# Fitting a nanobody to a PDZ domain

This site poses a mixed chemical problem. It presents arginines, with long, flexible stems and positively charged tips, alongside nonpolar proline and aromatic rings and small polar groups. A binder has to cover this surface while paying for the water it strips away. The target is a PDZ domain-containing protein from Nephilidae, and the binder is a nanobody.

Target sequence: MSAKCIWVQLNGPPWGFRMKEEIKGDGASLVVSRVNSKGREQGLKEGDRVLSVNGQPTAEMTHADAQRVIRESSSGIELQIERYSI

Starting nanobody: QVQLVESGGGSVQAGGSLRLSCAASGVISNIWWKGWFRQAPGKQREFVAAIDYEDGFPYYADSVKGRFTITRDNAKNTMYLQMDSLKPEDTAVYYCNAQVIDDPDYEYDYWGQGTQVTVSS

The two are predicted to dock like this:
């Protein structure tokens, strides 16, 4: 099992994904919890761990802060995600 | 089974206002978003505005931000688009849309029949 760091460009609202805060032994992280066809076509998958939003690390944000950045965007956003695969 | 019905379209001069309504004929479960798309002749359908059904947050395309306002009345199963400061470039057929995700891999889009908005200079 390996982890990949992937950059995903989303082209504007509606964004095509949901996030949730997931609490583990090493703290809370933001995880892509649901993706519709738009989000999948742009490269997101459920389970992706969101590392940054528009270059700002999520470790420096709350879930509400990350949602606010996305909500306030009317053009594309860039996510950096971590994905585990076999 | 569920139908979306738009109303409120029409003709107006530049700078004018129109209010579109979208009523659903029945209960729609598992809504991801409801919103408006538009299509001018010879162009691709484009996003206008939507409400995210998780938190009620409205989203707008750059071209309409600050001029259009989307709202909803969940008790009446109706969505509205207030269009102010209309420009000739807003001329299009406006479609009400609801996206539903009913099961992990099943996604449905409901579309209205469309309502014509014409803005003359």

All structures and binding effects here come from computation rather than experiment. Numbering runs sequentially along each chain, not by an antibody scheme. Each round mutates the parent sequence, meaning the best nanobody so far, and is compared with it. Mutations carry forward only where stated.

## 1. Positions 57 and 107

Binder F57 rests against target R71, and binder E107 hydrogen-bonds to target S37. What follows from F to Y at position 57 with E to L at 107?

Predicted affinity falls. Y57 still meets target R71, while L107 lies against target N36. Leucine's side chain cannot hydrogen-bond, a plausible cost, though either mutation could be responsible.

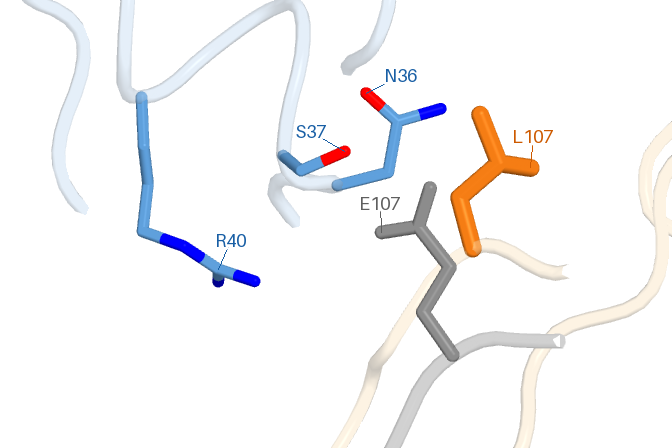
E to L at position 107, with the old side chain gray, the new one orange, and target N36, S37 and R40 blue. Dashes in these pictures mark polar contacts in a single prediction; the text follows the consensus of the predictions, so the two can differ.

## 2. Positions 54, 57, 59 and 99

Binder E54 pairs with target R18, F57 and Y59 touch target R71, and Q99 hydrogen-bonds to target N36. What about E to W at position 54, F to W at 57, Y to I at 59 and Q to M at 99?

The variant is predicted to bind far worse. It has no reliable placement, so crowding by the new tryptophans is only a guess.

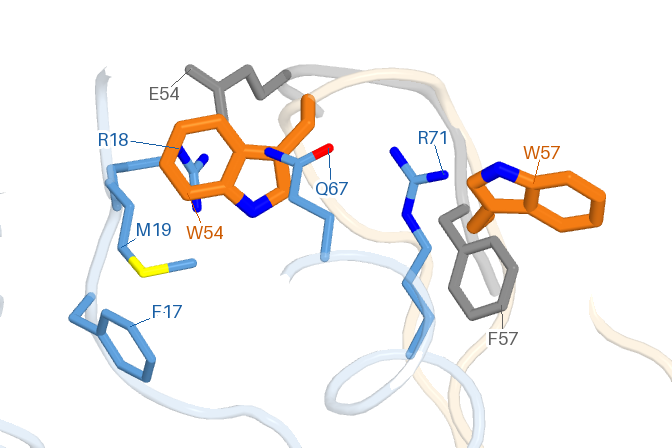
E to W at 54 and F to W at 57, overlaid on the parent pose near target R18 and R71.

## 3. Positions 33, 54, 99 and 101

Binder W33 touches target P14, E54 pairs with target R18, and Q99 and I101 meet target N36. How do W to Q at position 33, E to W at 54, Q to L at 99 and I to W at 101 fare?

Together they are predicted to be neutral. Q33 and W54 keep their neighbours, minus the salt bridge, and L99 only grazes target N36. W101 spreads over target N36, S37 and R40, perhaps offsetting the lost polar bonds.

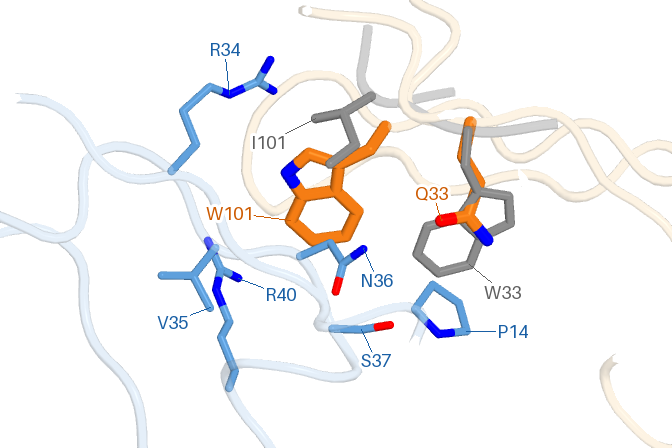
I to W at 101 and W to Q at 33, with target P14, N36, S37 and R40.

## 4. Positions 54 and 57

Binder E54 and F57, both in the CDR2 loop, lie against target R18 and R71 respectively. What happens with E to D at position 54 and F to P at 57?

Predicted affinity falls steeply, and no dependable complex emerges. Aspartate has less reach, and proline may distort the loop while removing an aromatic surface.

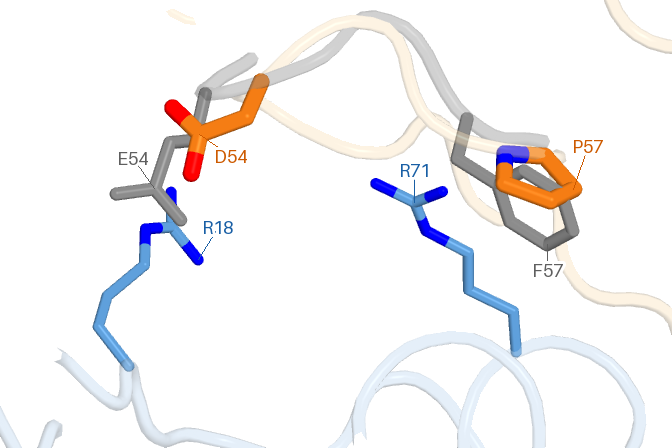
E to D at 54 and F to P at 57, overlaid on the parent pose beside target R18 and R71.

## 5. Positions 54, 55, 57 and 101

Binder E54 engages target R18, D55 and F57 engage target R71, and I101 touches target N36. What comes of E to S at position 54, D to M at 55, F to Q at 57 and I to V at 101?

This nanobody is far less likely to bind, by the model. Its contacts are uncertain, but removing acids that face arginines probably contributes.

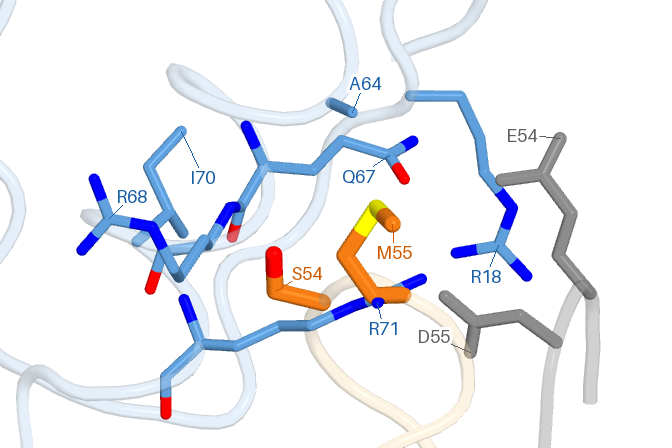
D to M at 55 and E to S at 54, overlaid on the parent pose near target R18, Q67 and R71.

## 6. Position 57

The ring of binder F57 leans on target R71. What does F to D at position 57 do alone?

The mutation is predicted to be deleterious. D57 keeps touching target R71 and even adds a salt bridge. That exposed charge pair may be worth less than a broad ring against the arginine, especially with binder D55 already supplying a negative charge.

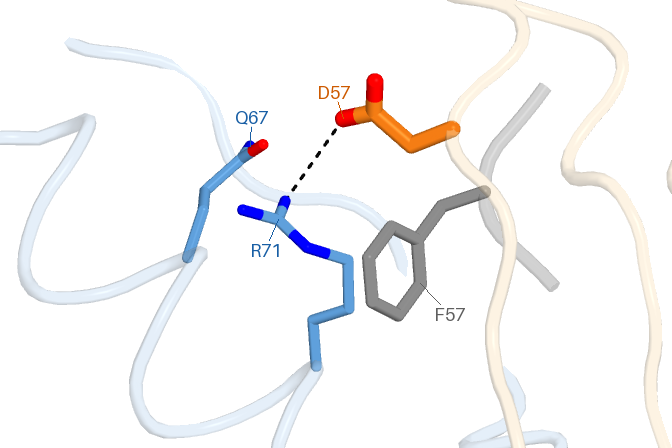
F to D at 57, with target Q67 and R71.

## 7. Positions 53, 57, 59 and 101

Binder Y53 brushes target R18, F57 meets target R71, Y59 covers target P13, W15 and R71, and I101 touches target N36. What about Y to S at position 53, F to L at 57, Y to W at 59 and I to T at 101?

A much weaker binder is expected, with no trustworthy pose. Reshaping so much of CDR2's aromatic surface may spoil the fit.

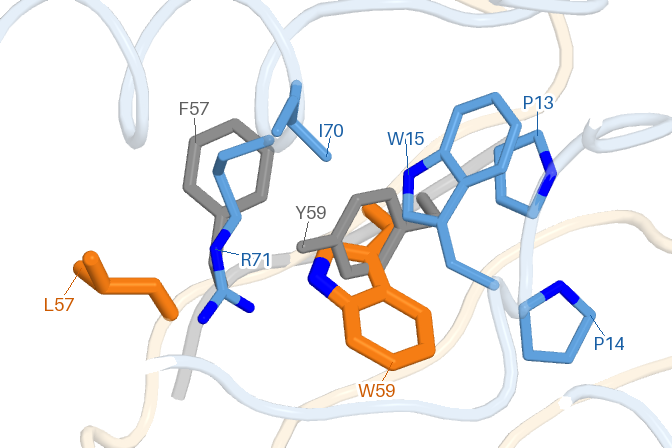
Y to W at 59 and F to L at 57, with target P13, W15 and R71.

## 8. Positions 52 and 54

Binder D52 and E54 form salt bridges with target R18. How does the design respond to D to N at position 52 and E to R at 54?

It is predicted to bind far worse and cannot be placed with confidence. An acidic patch becomes positive, which probably repels the target arginine.

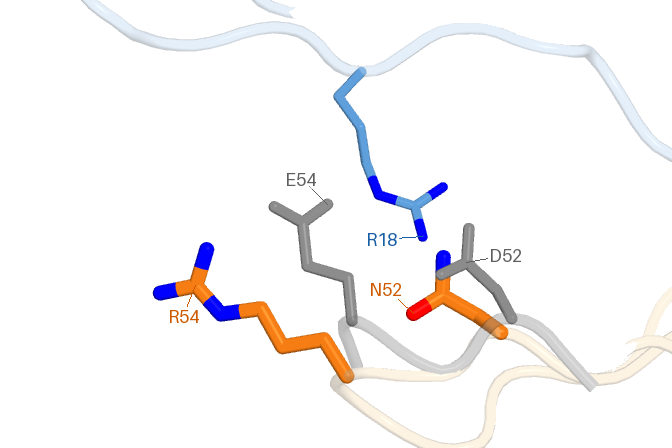
D to N at 52 and E to R at 54, overlaid on the parent pose beside target R18.

## 9. Position 99

Binder Q99, in CDR3, hydrogen-bonds to target N36. What is the effect of Q to N at position 99?

Predicted affinity rises, and this variant becomes the parent sequence. N99 keeps the bond, while binder W32 gains one to the backbone of target W15. The shorter amide may let the surfaces settle together more snugly.

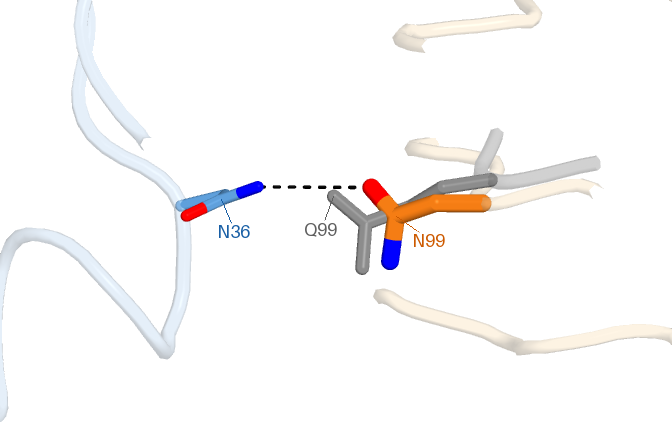
Q to N at 99, with target N36.

## 10. Positions 52 and 57

Binder D52 pairs with target R18, and F57 rests on target R71. What follows from D to L at position 52 and F to N at 57?

The pair is predicted to be strongly deleterious. No clear binding geometry remains, plausibly because a complementary charge and a ring disappear together.

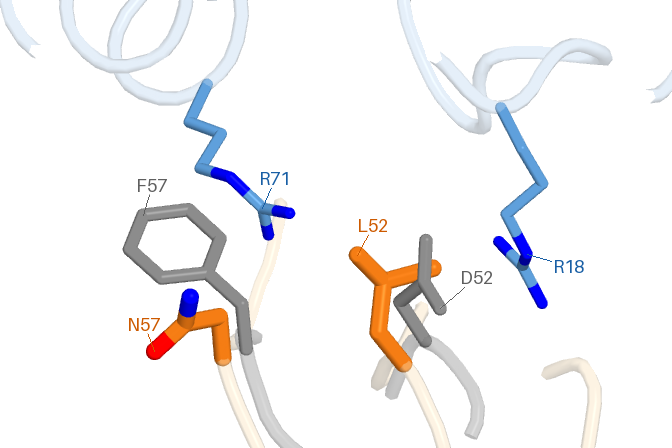
D to L at 52 and F to N at 57, overlaid on the parent pose near target R18 and R71.

## 11. Positions 34, 101, 105 and 106

Binder I101 touches target N36, while binder K34, D105 and Y106 make no lasting contact. What happens with K to M at position 34, I to E at 101, D to E at 105 and Y to D at 106?

The variant is predicted to bind better, and all four mutations enter the parent sequence. E101 forms a salt bridge with target R34, while the other three still lack steady partners. Binder W33 and A50 gain packing, though W32 loses hydrogen bonds. The new bridge and greater negative charge may both help.

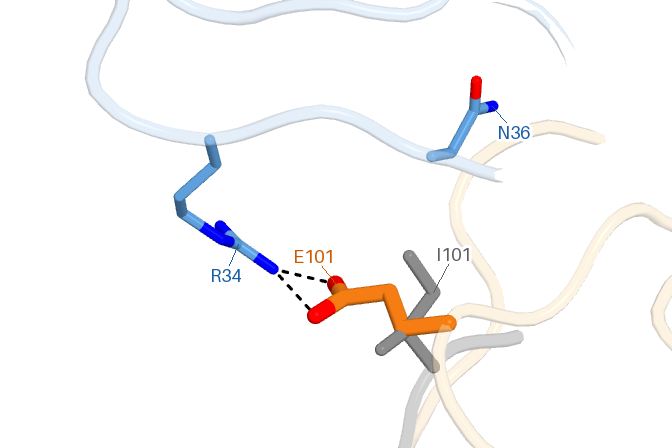
I to E at 101, with target R34 and N36.

## 12. Positions 52, 59, 101 and 109

Binder D52 and E101 pair with target R18 and R34, Y59 hydrogen-bonds to target R71, and D109 skims target S37. How do D to E at position 52, Y to Q at 59, E to W at 101 and D to L at 109 fare?

Predicted affinity falls sharply, leaving the pose unresolved. Losing acids beside a positive surface is one possible cause.

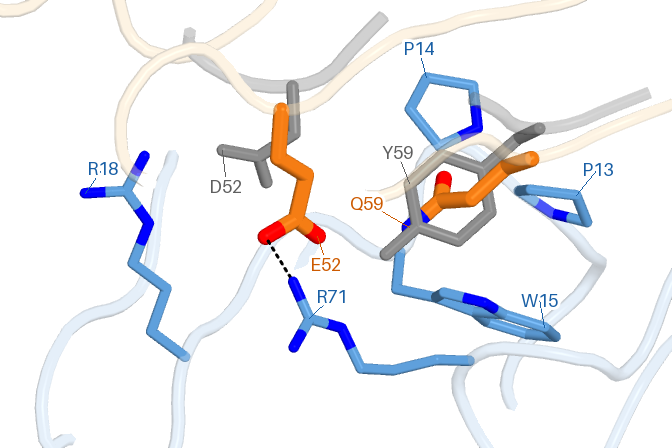
Y to Q at 59 and D to E at 52, with target P13, W15, R18 and R71.

## 13. Positions 54 and 57

Binder E54 now bridges target R18 and R34, and F57 still meets target R71. What about E to D at position 54 with F to D at 57?

Binding is far less likely, by the model, and no convincing complex forms. D57 is already unfavorable in round 6, and shortening E54 may compound the damage.

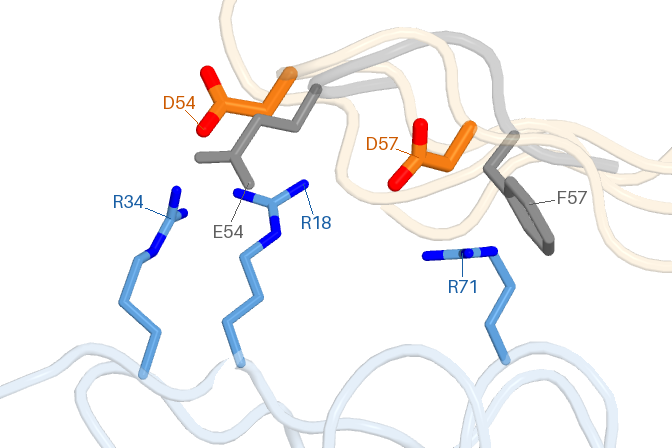
E to D at 54 and F to D at 57, with target R18, R34 and R71.

## 14. Position 55

Binder D55 makes a salt bridge with target R71. What does D to L at position 55 do?

The result is expected to be a much weaker binder. L55 scarcely reaches target Q67, the nanobody shifts, and its Y59 loses the hydrogen bond to target R71. This lone mutation suggests that the acid anchors CDR2.

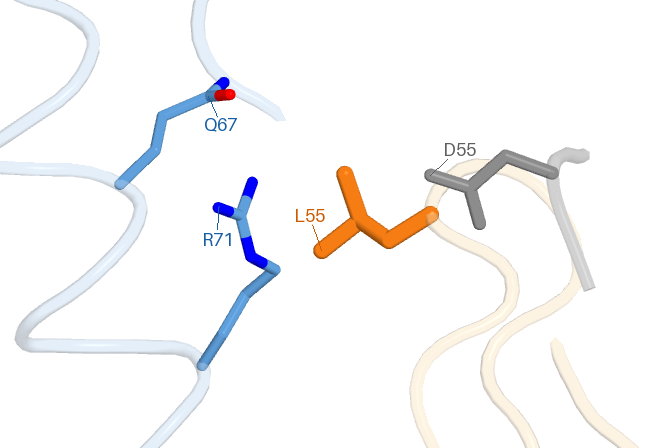
D to L at 55, with target Q67 and R71.

## 15. Positions 32 and 57

Binder W32, in CDR1, covers target G16 to R18 and R34 to N36, while F57 touches target R71. What comes of W to F at position 32 and F to Y at 57?

Predicted affinity falls a long way. Y57 keeps its contact, but F32 no longer reaches target R34 or V35. The smaller ring probably underfills the site, although Y57, also present in round 1, may share the blame.

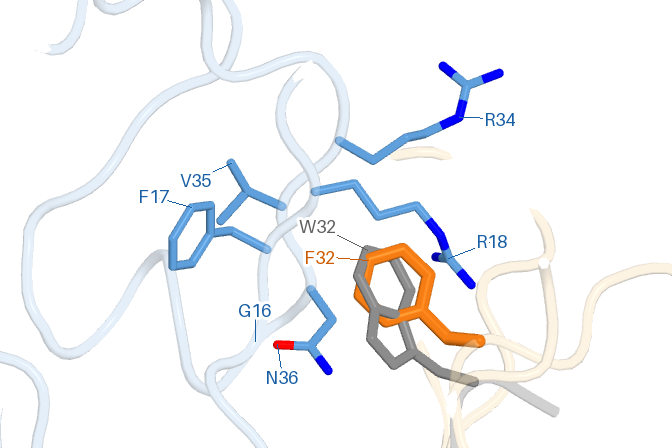
W to F at 32, with target G16, F17, R18, R34, V35 and N36.

## 16. Positions 31 and 107

Neither I31 nor E107 of the parent sequence touches the target consistently. What follows from I to Y at position 31 and E to D at 107?

The pair is predicted to be beneficial and joins the parent sequence. D107 nestles against target N36 and S37, hydrogen-bonds to that serine and pairs with target R40. The backbones of binder W32 and E105 also gain hydrogen bonds. Y31 finds no steady partner, so D107 seems the likelier cause, though it is not tested alone.

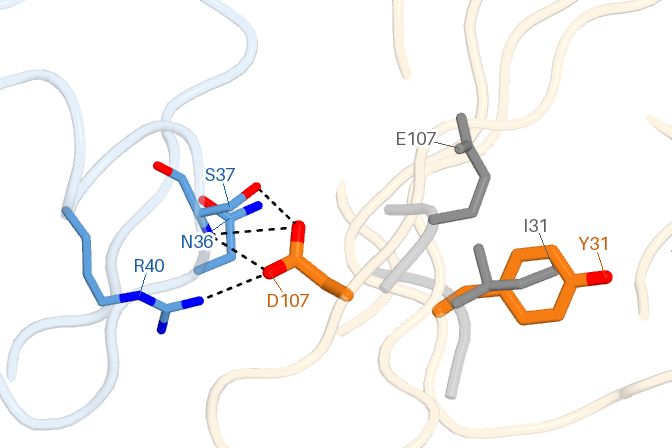
E to D at 107 and I to Y at 31, with the old binder overlaid on the new pose near target N36, S37 and R40.

## 17. Position 99

Binder N99 hydrogen-bonds to target N36. What is the effect of N to G at position 99?

The nanobody is predicted to bind far worse. G99 makes no stable contact, and binder A50 and E105 lose interactions too. Since leucine is tolerated here among round 3's mutations, lost bulk or added flexibility may matter alongside the missing bond.

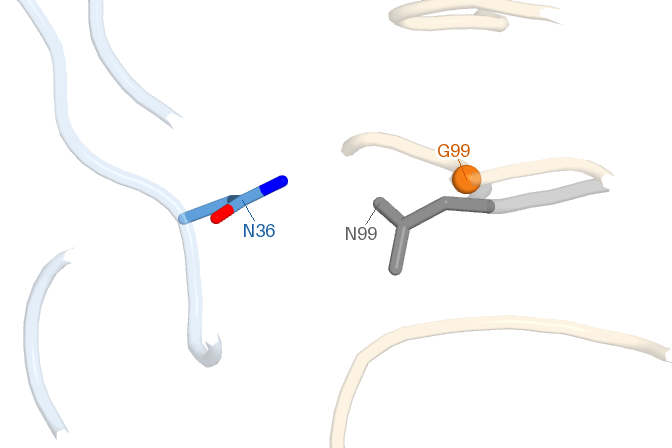
N to G at 99, with target N36.

## 18. Position 59

Binder Y59 lies across target P13, W15 and R71. What does Y to S at position 59 do?

It is predicted to be neutral, so the parent sequence keeps tyrosine. S59 touches only target P13, suggesting that the ring's wider contacts bring little net benefit.

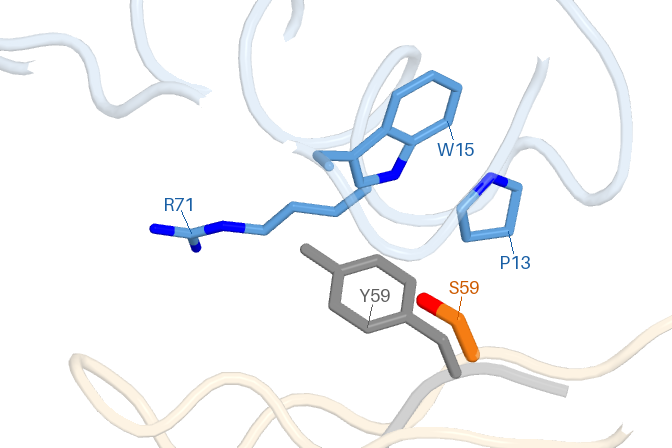
Y to S at 59, with target P13, W15 and R71.

## 19. Positions 33, 52, 54 and 59

Binder W33 touches target P14, N36 and K38, D52 and E54 pair with target R18, and Y59 reaches target R71. How do W to Y at position 33, D to T at 52, E to R at 54 and Y to K at 59 fare?

They are predicted to be highly deleterious, and the pose is undetermined. As in round 8, added positive charge probably clashes with the target's arginines.

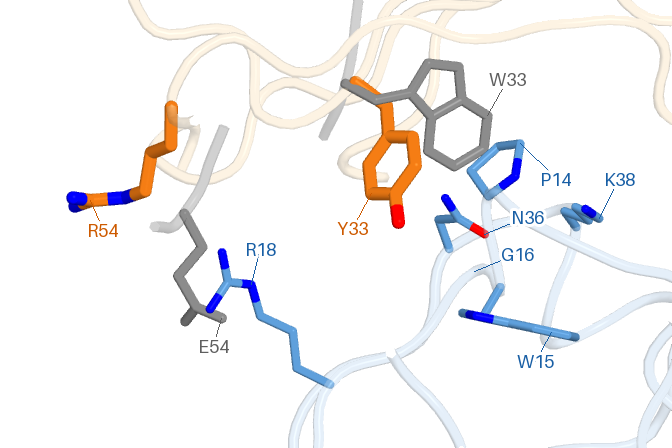
W to Y at 33 and E to R at 54, with target P14, R18, N36 and K38.

## What this target wants

The best design comes from round 16, includes the mutations of rounds 9 and 11, and is predicted to bind far better than the start, with a confidently modelled interface.

Final sequence: QVQLVESGGGSVQAGGSLRLSCAASGVISNYWWMGWFRQAPGKQREFVAAIDYEDGFPYYADSVKGRFTITRDNAKNTMYLQMDSLKPEDTAVYYCNANVEDDPEDDYDYWGQGTQVTVSS

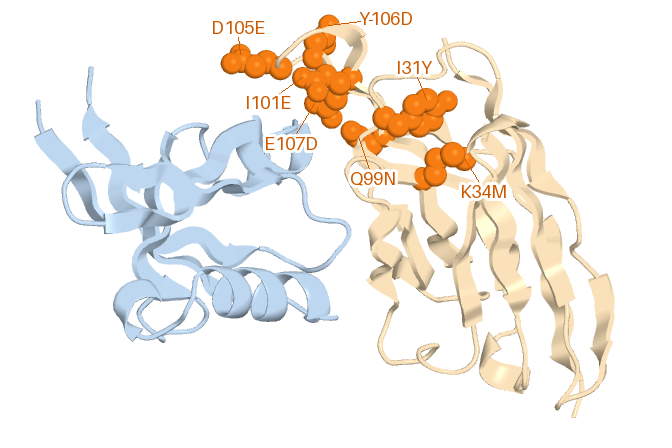
The final complex, with the target pale blue, the binder pale orange and side chains that differ from the start as orange spheres.

The predictions favor binder acids facing the target's arginines: D52 and E54 at R18, D55 at R71, E101 at R34 and D107 at R40. Only D55 is tested alone, and E54 is replaceable in one combination. They also favor a large ring at binder position 32, phenylalanine at 57 and a short amide at 99, while position 59 tolerates serine.

The changes they disfavor are making CDR2 positive, removing the acid at 55, putting glycine at 99 and, probably, shrinking W32. Charge matching has limits, too: at position 57, a ring is predicted to serve better than another salt bridge.